Engineer: The target is a DUF2442 domain-containing protein from Acidimicrobiales, possibly just one domain of it: MDASRPPQAVEVQARQPFKLWIRFDDGVSGIVDLAEWSTRGVFTAWSDVSFFRTAHVRPYGAIAWGQDDALELDPTSMYMDLTGKSFEDLHPKPWPDLVS

The starting antibody Fv is: VH: QVQLQQSDAELVKPGASVKISCKASGYTFVDSLVHWVKQKPEQGLEWIGYILPFKDSAKYNEKFKGKATLTADKSSSTAYMQLNSLTSEDSAVYFCKMNPFGYWGQGTTLTVSS VL: DIVMTQSQKFMSTSLGNRVSVTCKASQNVDDIVAWFQQKPGQSPKTLIYSASTRLSGVPDRFTGSGSGTDFTLTINNVQSEDLAEYFCQQNYDYPRTFGGGTKLEIK

This is the structural model for those sequences.
């Protein structure tokens, strides 16, 4: 048994303005503010509220929007924001230091 | 600033197809939804659907599935709506629209005349 | 589909008056309602989104209010250039739907 994979998103709800409530499979949940992204590139599509409300979780935990999952985000950065954990905290090395 | 320029008015016969264009002058074309709206004279507005040019991803109002086909050409910043099997009920003004700033095209009048 | 109902098809008023255009949604749409103005022969113009937020460049005499199912566009100090048809629209869910419109006549 190996628990080295990062936690996965299991539920998401769109909140106004440009916010998501997210729950992860380890029980962590919270509100993430995406307003900073909403004027950048393809995420300007979020200004259409009915489109932003299509937010949902894909089978492997990506968050997607649109009929055909036209926009996707990996929620790892959101998890780090909610918990204060770093990338290294989520991807620990499997080998202990045996010579020290 | 985004400007939406639509193709000229069309006069067509029943049973034909037409392709209406909506050219965006601005960098946001691939990044934003392009919506299409139908307005019959002296009547309300109907939402036809949208296209997101980034993924060539469209969503349709069920009433217009099979009637309308939405496409986009990213290299020319142009969205297209093809209307098939035209009847007199398709005679209307058709608008393209981009959010978030409420940009509307000038409209394209379609007349289907027997 | 969410039905947006504008029960007033016509309204007539005089310059300087206040008028209120109403719109009722068939279900809760939170505050996710926009108002459009369409002058004769022109494309629609967005006035208000999120029920009460004016778009840049829209005069202060246009105000929006409401949440849930009942929405109002109020035009204070009506001007001659306000001769138009006014539509509400919900952007809460698909398909996006519009009210039937209210034509404002100015005596």
């Amino acid at each position: 048994m190996d628990a080295s994979r990062p936690p996965q998103a299991v539920e998401v709800q769109a909140r106004q303005p440009f916010k998501l409530w997210i729950r992860f499979d380890d029980g962590v949940s919270g509100i993430v503010d995406l307003a900073e992204w909403s004027t950048r590139g393809v995420f300007t599509a979020w200004s259409d509220v009915s489109f932003f409300r299509t937010a949902h979780v894909r089978p492997y935990g990506a968050i997607a929007w649109g009929q055909d999952d036209a926009l996707e985000l990996d929620p790892t950065s959101m998890y780090m924001d909610l918990t204060g954990k770093s990338f290294e905290d989520l991807h620990p090395k499997p080998w202990p230091d045996l010579v020290s | 600033q985004v400007q939406l320029q639509q193709s000229d008015a069309e006069l067509v016969k029943p049973g034909a197809s037409v392709k209406i264009s909506c050219k965006a002058s601005g960098y946001t074309f691939v990044d934003s939804l392009v919506h299409w709206v139908k307005q019959k004279p002296e009547q309300g507005l109907e939402w036809i659907g949208y296209i997101l040019p980034f993924k060539d991803s469209a969503k349709y109002n069920e009433k217009f599935k099979g009637k309308a086909t939405l496409t986009a050409d990213k290299s020319s910043s142009t969205a297209y709506m093809q209307l098939n099997s035209l009847t007199s009920e398709d005679s209307a003004v058709y608008f393209c629209k981009m959010n978030p700033f409420g940009y509307w095209g000038q409209g394209t009048t379609l007349t289907v005349s027997s | 589909d969410i039905v947006m109902t504008q029960s007033q098809k016509f309204m007539s008023t005089s310059l300087g008056n206040r008028v209120s255009v109403t719109c009722k949604a068939s279900q809760n749409v939170d505050d996710i309602v926009a108002w459009f103005q369409q002058k004769p022969g022109q494309s629609p113009k967005t006035l208000i989104y999120s029920a009460s937020t004016r778009l840049s460049g829209v005069p202060d005499r246009f105000t929006g209010s409401g949440s849930g199912t009942d929405f109002t566009l109020t035009i204070n100090n009506v001007q001659s250039e306000d001769l138009a048809e006014y539509f509400c629209q919900q952007n809460y869910d698909y398909p996006r739907t519009f009210g039937g419109g209210t034509k404002l006549e100015i005596k």

Where do they meet?

Analyst: Mainly along the target's largely helical stretch from Val42 to Thr54, with Gln67, Ala70 and Leu71 alongside. Asp48 is surrounded by polar antibody side chains, while Phe51 rests against H:Leu33, H:Tyr50 and L:Tyr94. H: and L: mark the heavy and light chains, each numbered sequentially, and unprefixed residues are the target's. All structures here are computer models, and their effects on binding are predicted rather than measured.

Engineer: What does the first round give, with H:Ser32Thr and L:Asp93Leu?

Analyst: The pair scores below the starting design. The serine in CDR-H1 only grazes Thr44, as the aspartate in CDR-L3 does Ser50. The variant has no reliable pose, so the contacts cannot explain the decline.

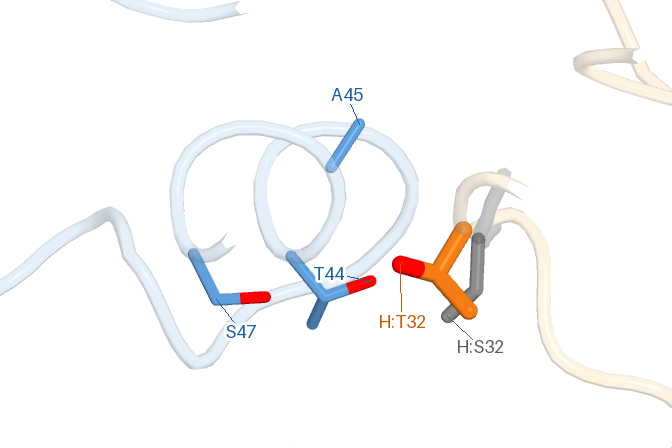
H:Ser32Thr is overlaid on the earlier pose near Thr44, Ala45 and Ser47, with the old side chain gray, the new one orange and the target's residues blue. The close-ups each come from a single predicted structure, whose polar contacts are dashed; a bond that most other predictions lack is treated as absent in the text.

Engineer: And H:Ser57Trp, in CDR-H2?

Analyst: Predicted binding is weaker. The serine sits at the fringe of Asp68 and Ala70. Tryptophan may be too bulky there, but its placement is uncertain.

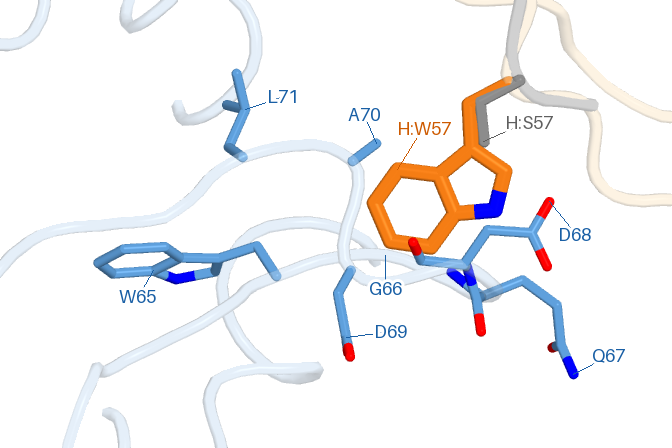
H:Ser57Trp is overlaid on the earlier pose beside Gln67, Asp68 and Ala70.

Engineer: What about L:Arg96Gln, in CDR-L3?

Analyst: It scores far above the start and becomes the best design so far. Arginine's salt bridge with Asp48 gives way to glutamine's hydrogen bonds with Asp48 and Ser50. Nearby, L:Tyr94 loses its bond to Ser50, but L:Asp93 gains a salt bridge with Arg53 and L:Tyr92 another hydrogen bond to it. A shorter, neutral side chain perhaps lets the whole loop settle better.

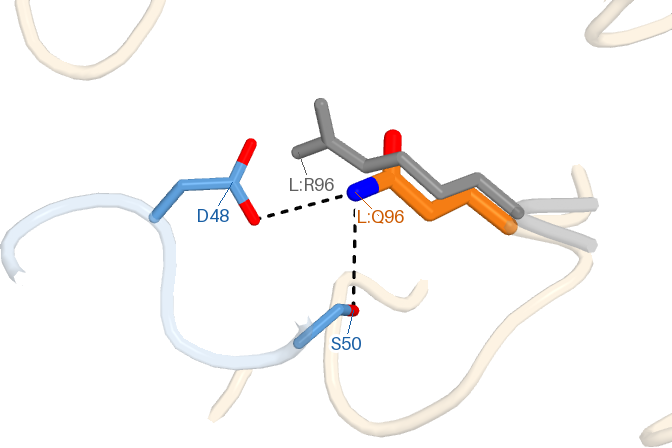
L:Arg96Gln is shown with Asp48 and Ser50.

Engineer: Building on that, how does L:Tyr94Thr fare in the same loop?

Analyst: It is predicted to bind much more weakly. Tyrosine lies against Ser50, Phe51 and Thr54 and hydrogen-bonds to the Phe51 backbone. Threonine probably lacks the reach and surface to do this, though no dependable pose emerges.

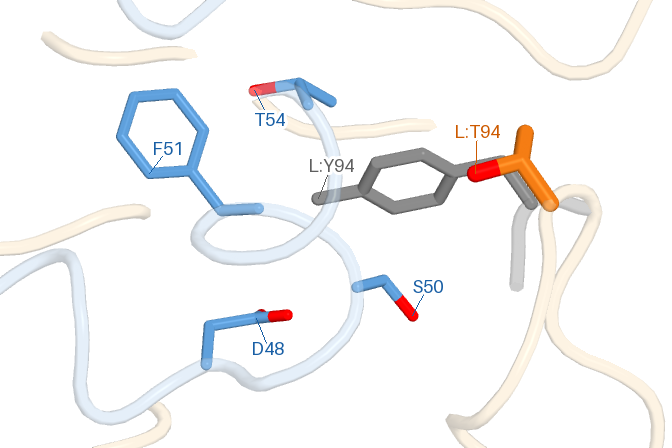
L:Tyr94Thr is overlaid on the earlier pose near Ser50, Phe51 and Thr54.

Engineer: What happens with H:Leu33Glu and H:Ser57Asn?

Analyst: Together they are computed to be strongly unfavorable. The CDR-H1 leucine nestles against Asp48 and Phe51, whereas the serine is peripheral. Glutamate would put a negative charge beside Asp48, a plausible cause, but the pose is unresolved and either substitution could contribute.

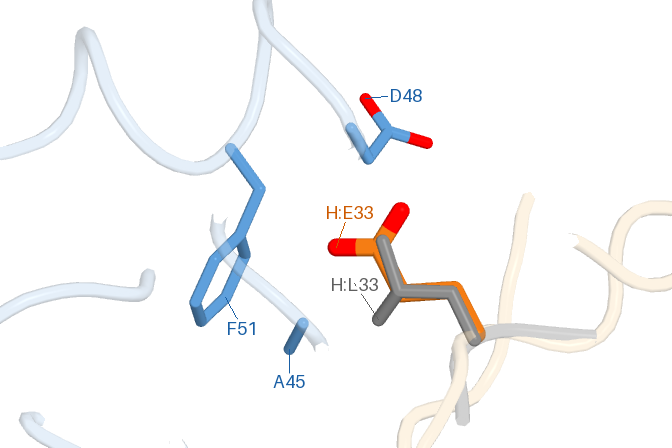
H:Leu33Glu is overlaid on the earlier pose beside Ala45, Asp48 and Phe51.

Engineer: And L:Asn91Gln with L:Tyr92Trp, both in CDR-L3?

Analyst: This variant is predicted to bind more tightly and is now the best design so far. Glutamine keeps the backbone bonds to Ser50 while dropping asparagine's side-chain bond. Tryptophan also gives up a side-chain bond, to Arg53, but still lies against it, reaches Val49 and adds a backbone bond to Ser50. L:Tyr94 picks up a bond to Asp48. The broader ring may help, although the credit belongs to the pair.

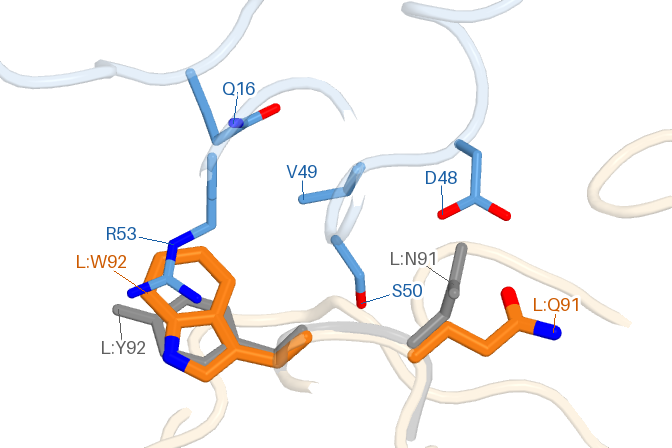
L:Tyr92Trp and L:Asn91Gln are shown with Val49, Ser50 and Arg53.

Engineer: What comes of L:Ile32Leu, in CDR-L1, with L:Tyr94Phe?

Analyst: They score below the best design so far. Leucine touches Val49 as isoleucine does, though L:Trp92 loses that contact. Phenylalanine stays against Ser50 and Phe51, but without a hydroxyl it cannot bond to Asp48 or the Phe51 backbone, which may account for the drop.

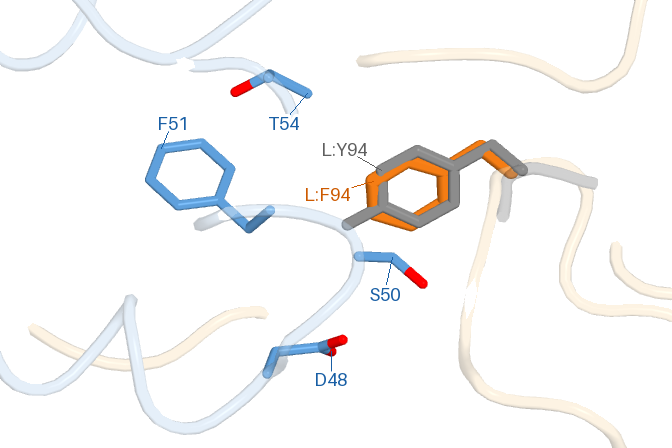
L:Tyr94Phe is shown with Asp48, Ser50, Phe51 and Thr54.

Engineer: And if L:Tyr94Phe comes with L:Gln91Asp?

Analyst: That combination is predicted to be harmful. The hydroxyl's bonds vanish again, and L:Trp92 loses its hold on Val49 and Ser50. Aspartate bonds to Ser50 and the Val49 backbone, but sits close to Asp48, where repulsion could offset the gain.

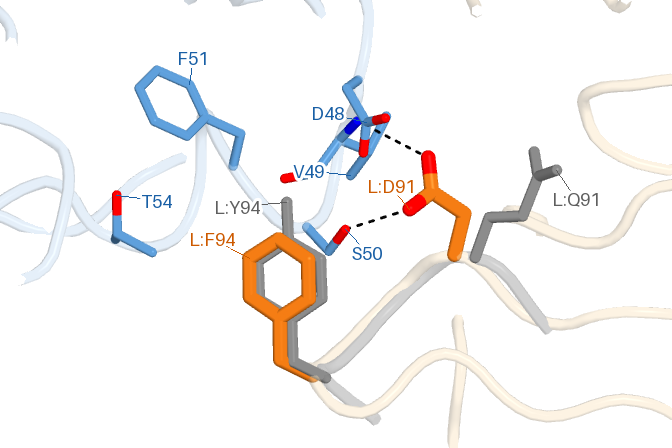
L:Tyr94Phe and L:Gln91Asp are shown with Asp48, Val49, Ser50 and Phe51.

Engineer: How about H:Phe54Tyr, in CDR-H2, with L:Tyr94His?

Analyst: Predicted binding is weaker. The new tyrosine keeps Val42 and also touches Leu71. Histidine bonds to Ser50 but loses Asp48 and Phe51, and neighboring CDR-L3 residues shed backbone bonds to Ser50. The smaller ring is the likelier culprit, though it is not tested alone.

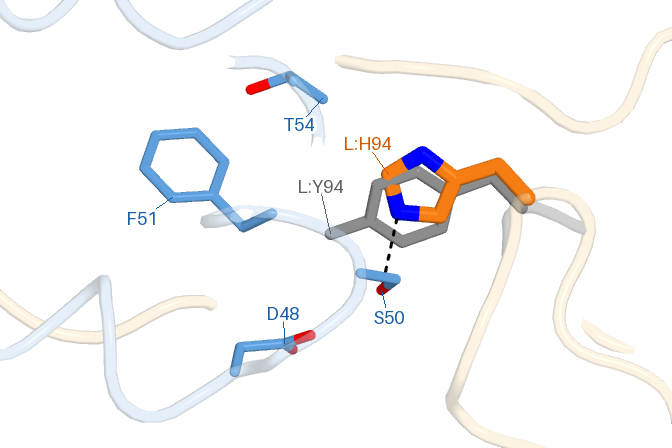
L:Tyr94His is shown with Asp48, Ser50, Phe51 and Thr54.

Engineer: What do H:Asp31Asn and H:Pro100Thr do?

Analyst: They are computed to be unfavorable. In CDR-H1, asparagine stays against Gly41 and Val42, but the backbone bond to Thr44 disappears. In CDR-H3, threonine replaces proline's packing against Ser47 with a hydrogen bond. That may not repay the lost contacts or proline's rigidity.

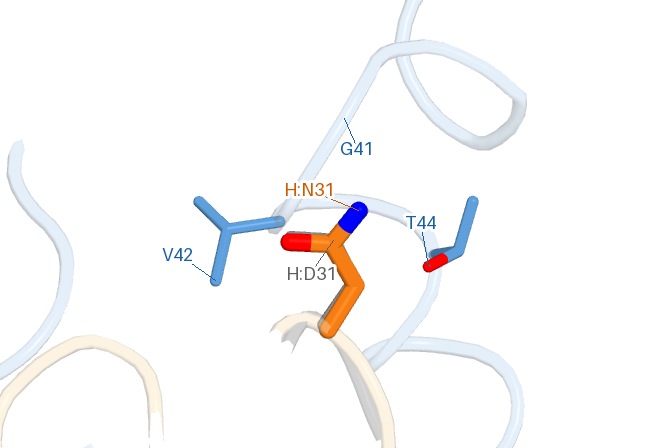
H:Asp31Asn is shown with Gly41, Val42 and Thr44.

Engineer: And H:Lys55Tyr with H:Ser57Leu, in CDR-H2?

Analyst: The variant scores below the best design so far. Where lysine meets only Ala70, tyrosine also covers Val42 and Leu71 and bonds to the Ala70 backbone. Leucine settles against Gln67. These added contacts leave the result unexplained.

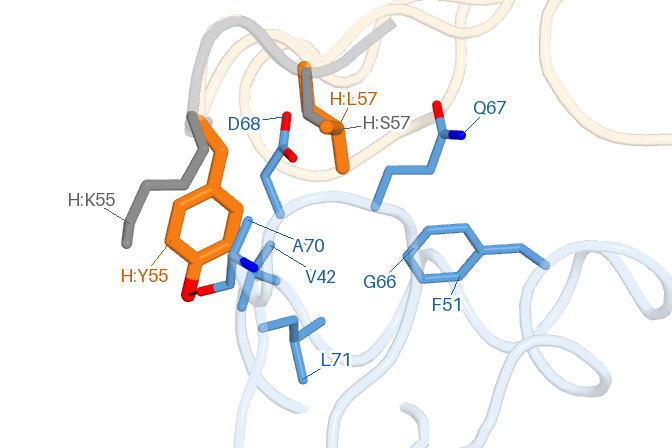
H:Lys55Tyr and H:Ser57Leu are shown with Val42, Gln67, Ala70 and Leu71.

Engineer: What about H:Ser32His with H:Leu52Phe?

Analyst: Predicted binding is stronger, making this the best design so far. Histidine rests on Thr44, where serine has no lasting contact. In CDR-H2, leucine touches only Phe51, while phenylalanine spans Ala45, Phe51, Ala70 and Leu71. H:Asp31 also gains a backbone bond with Ala45. Filling that hydrophobic patch plausibly helps, but the two effects cannot be separated.

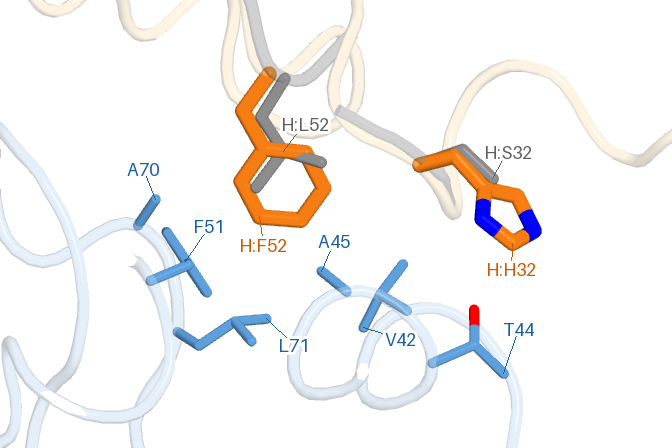
H:Leu52Phe and H:Ser32His are shown with Thr44, Ala45, Phe51, Ala70 and Leu71.

Engineer: From there, how do H:Tyr50Gln and L:Asp93Gly fare?

Analyst: The pair is predicted to bind more weakly. Glutamine in CDR-H2 only skims Phe51, which tyrosine packs against. Glycine loses aspartate's salt bridge with Arg53 and its backbone bond to Ser50, and L:Trp92 slips off Val49. Any of these losses could matter.

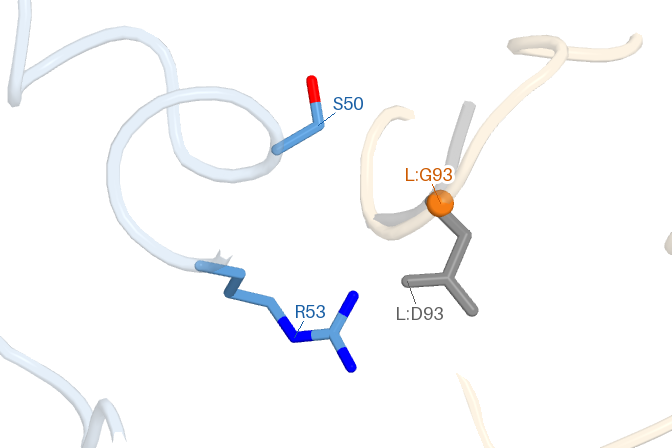
L:Asp93Gly is shown with Ser50 and Arg53.

Engineer: And H:Ala58Thr, in CDR-H2?

Analyst: It scores level with the best design so far and is not kept. Alanine brushes Gln67, and threonine brushes Asp68 too. H:Phe52 reaches Val42 and H:Ser57 bonds to Asp68, with no evident benefit.

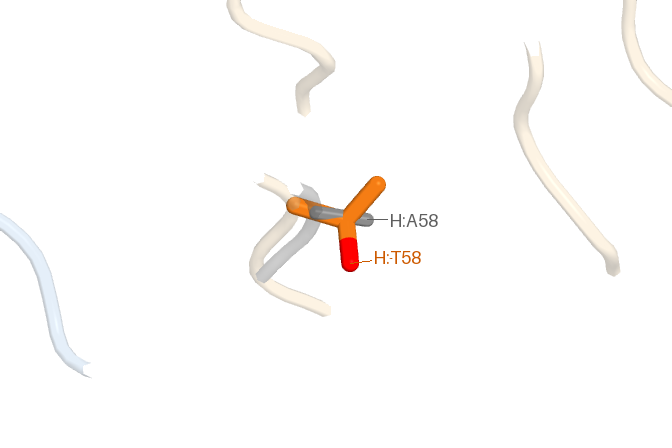
H:Ala58Thr is shown, with no target residue near enough to draw.

Engineer: What does H:Phe101Leu do in CDR-H3?

Analyst: It is predicted to be harmless, but brings no gain and is left out. Phenylalanine hardly reaches Ser47 and leucine makes no steady contact, so little seems to be at stake.

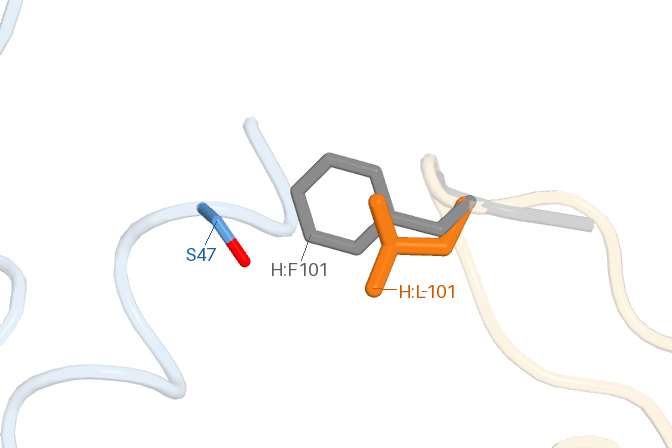
H:Phe101Leu is shown with Ser47.

Engineer: What if H:Ala58Thr comes with L:Asp31Glu?

Analyst: Predicted binding is essentially unchanged, so neither is kept. Threonine again skirts Gln67 and Asp68, and neither acidic side chain in CDR-L1 engages the target consistently.

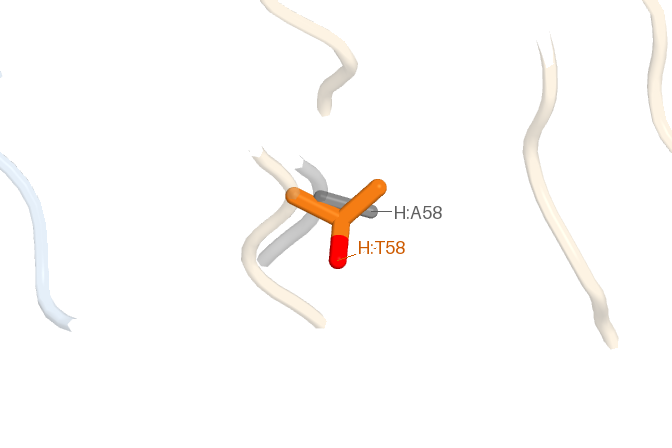
H:Ala58Thr appears without target residues, as none lies close enough.

Engineer: And H:Val30Thr, in CDR-H1?

Analyst: It is computed to be neutral and is not carried forward. The side chains are similar in shape, and both only graze Val42.

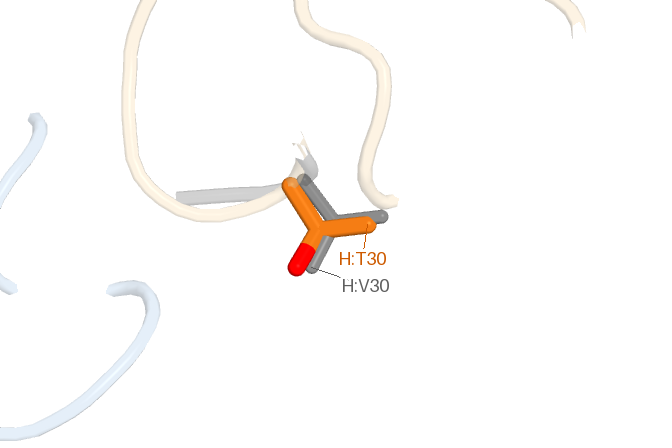
H:Val30Thr is shown, with no target residue within drawing range.

Engineer: How about L:Ile32Val?

Analyst: It scores about the same, and isoleucine stays. Valine still meets Val49, so the extra carbon appears dispensable.

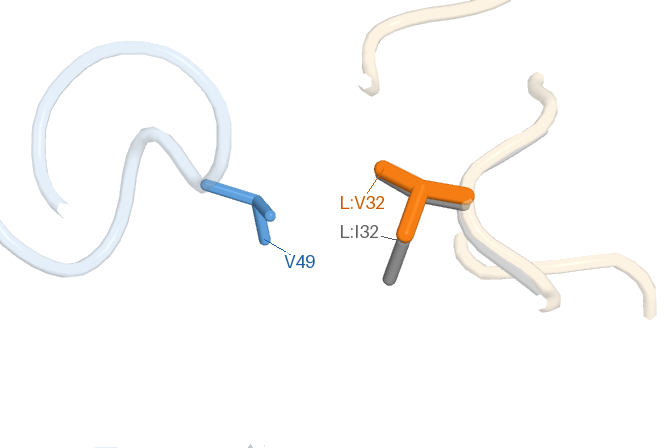
L:Ile32Val is shown with Val49.

Engineer: Which design is best overall?

Analyst: The one carrying L:Arg96Gln, L:Asn91Gln, L:Tyr92Trp, H:Ser32His and H:Leu52Phe. It scores far above the start and has a confidently modelled interface. Its sequence is: VH: QVQLQQSDAELVKPGASVKISCKASGYTFVDHLVHWVKQKPEQGLEWIGYIFPFKDSAKYNEKFKGKATLTADKSSSTAYMQLNSLTSEDSAVYFCKMNPFGYWGQGTTLTVSS VL: DIVMTQSQKFMSTSLGNRVSVTCKASQNVDDIVAWFQQKPGQSPKTLIYSASTRLSGVPDRFTGSGSGTDFTLTINNVQSEDLAEYFCQQQWDYPQTFGGGTKLEIK

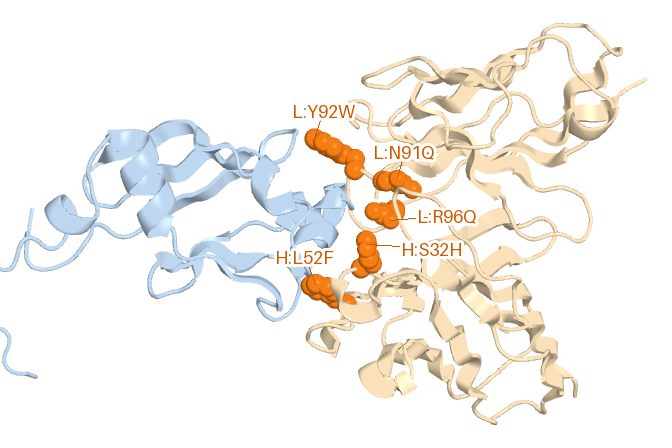
The final complex has the target in pale blue, the antibody in pale orange and the side chains that differ from the start as orange spheres.

Engineer: So what does this target want from a binder?

Analyst: The predictions favor neutral hydrogen-bonding partners around Asp48 and Ser50. The clearest evidence, from single substitutions, is for L:Gln96 over arginine and L:Tyr94 over threonine. That tyrosine offers a ring for Phe51 and a hydroxyl for Asp48, which H:His35 also bonds to.

Paired substitutions suggest the rest. The favored design has L:Gln91 holding Ser50 through its backbone, a broad aromatic at L:Trp92 across Val49 and Arg53, and an acid at L:Asp93 facing Arg53. H:Leu33, H:Tyr50, H:Phe52 and H:Phe54 supply hydrophobic cover for Phe51 and the patch around Val42, Ala45 and Leu71, while H:Asp31 and H:His32 meet the stretch from Gly41 to Ala45.

The predictions argue against replacing L:Tyr94, enlarging H:Ser57 or adding negative charge beside Asp48. Modest changes at H:Val30, H:Ala58, H:Phe101 and L:Asp31, or valine for L:Ile32, are expected to make little difference.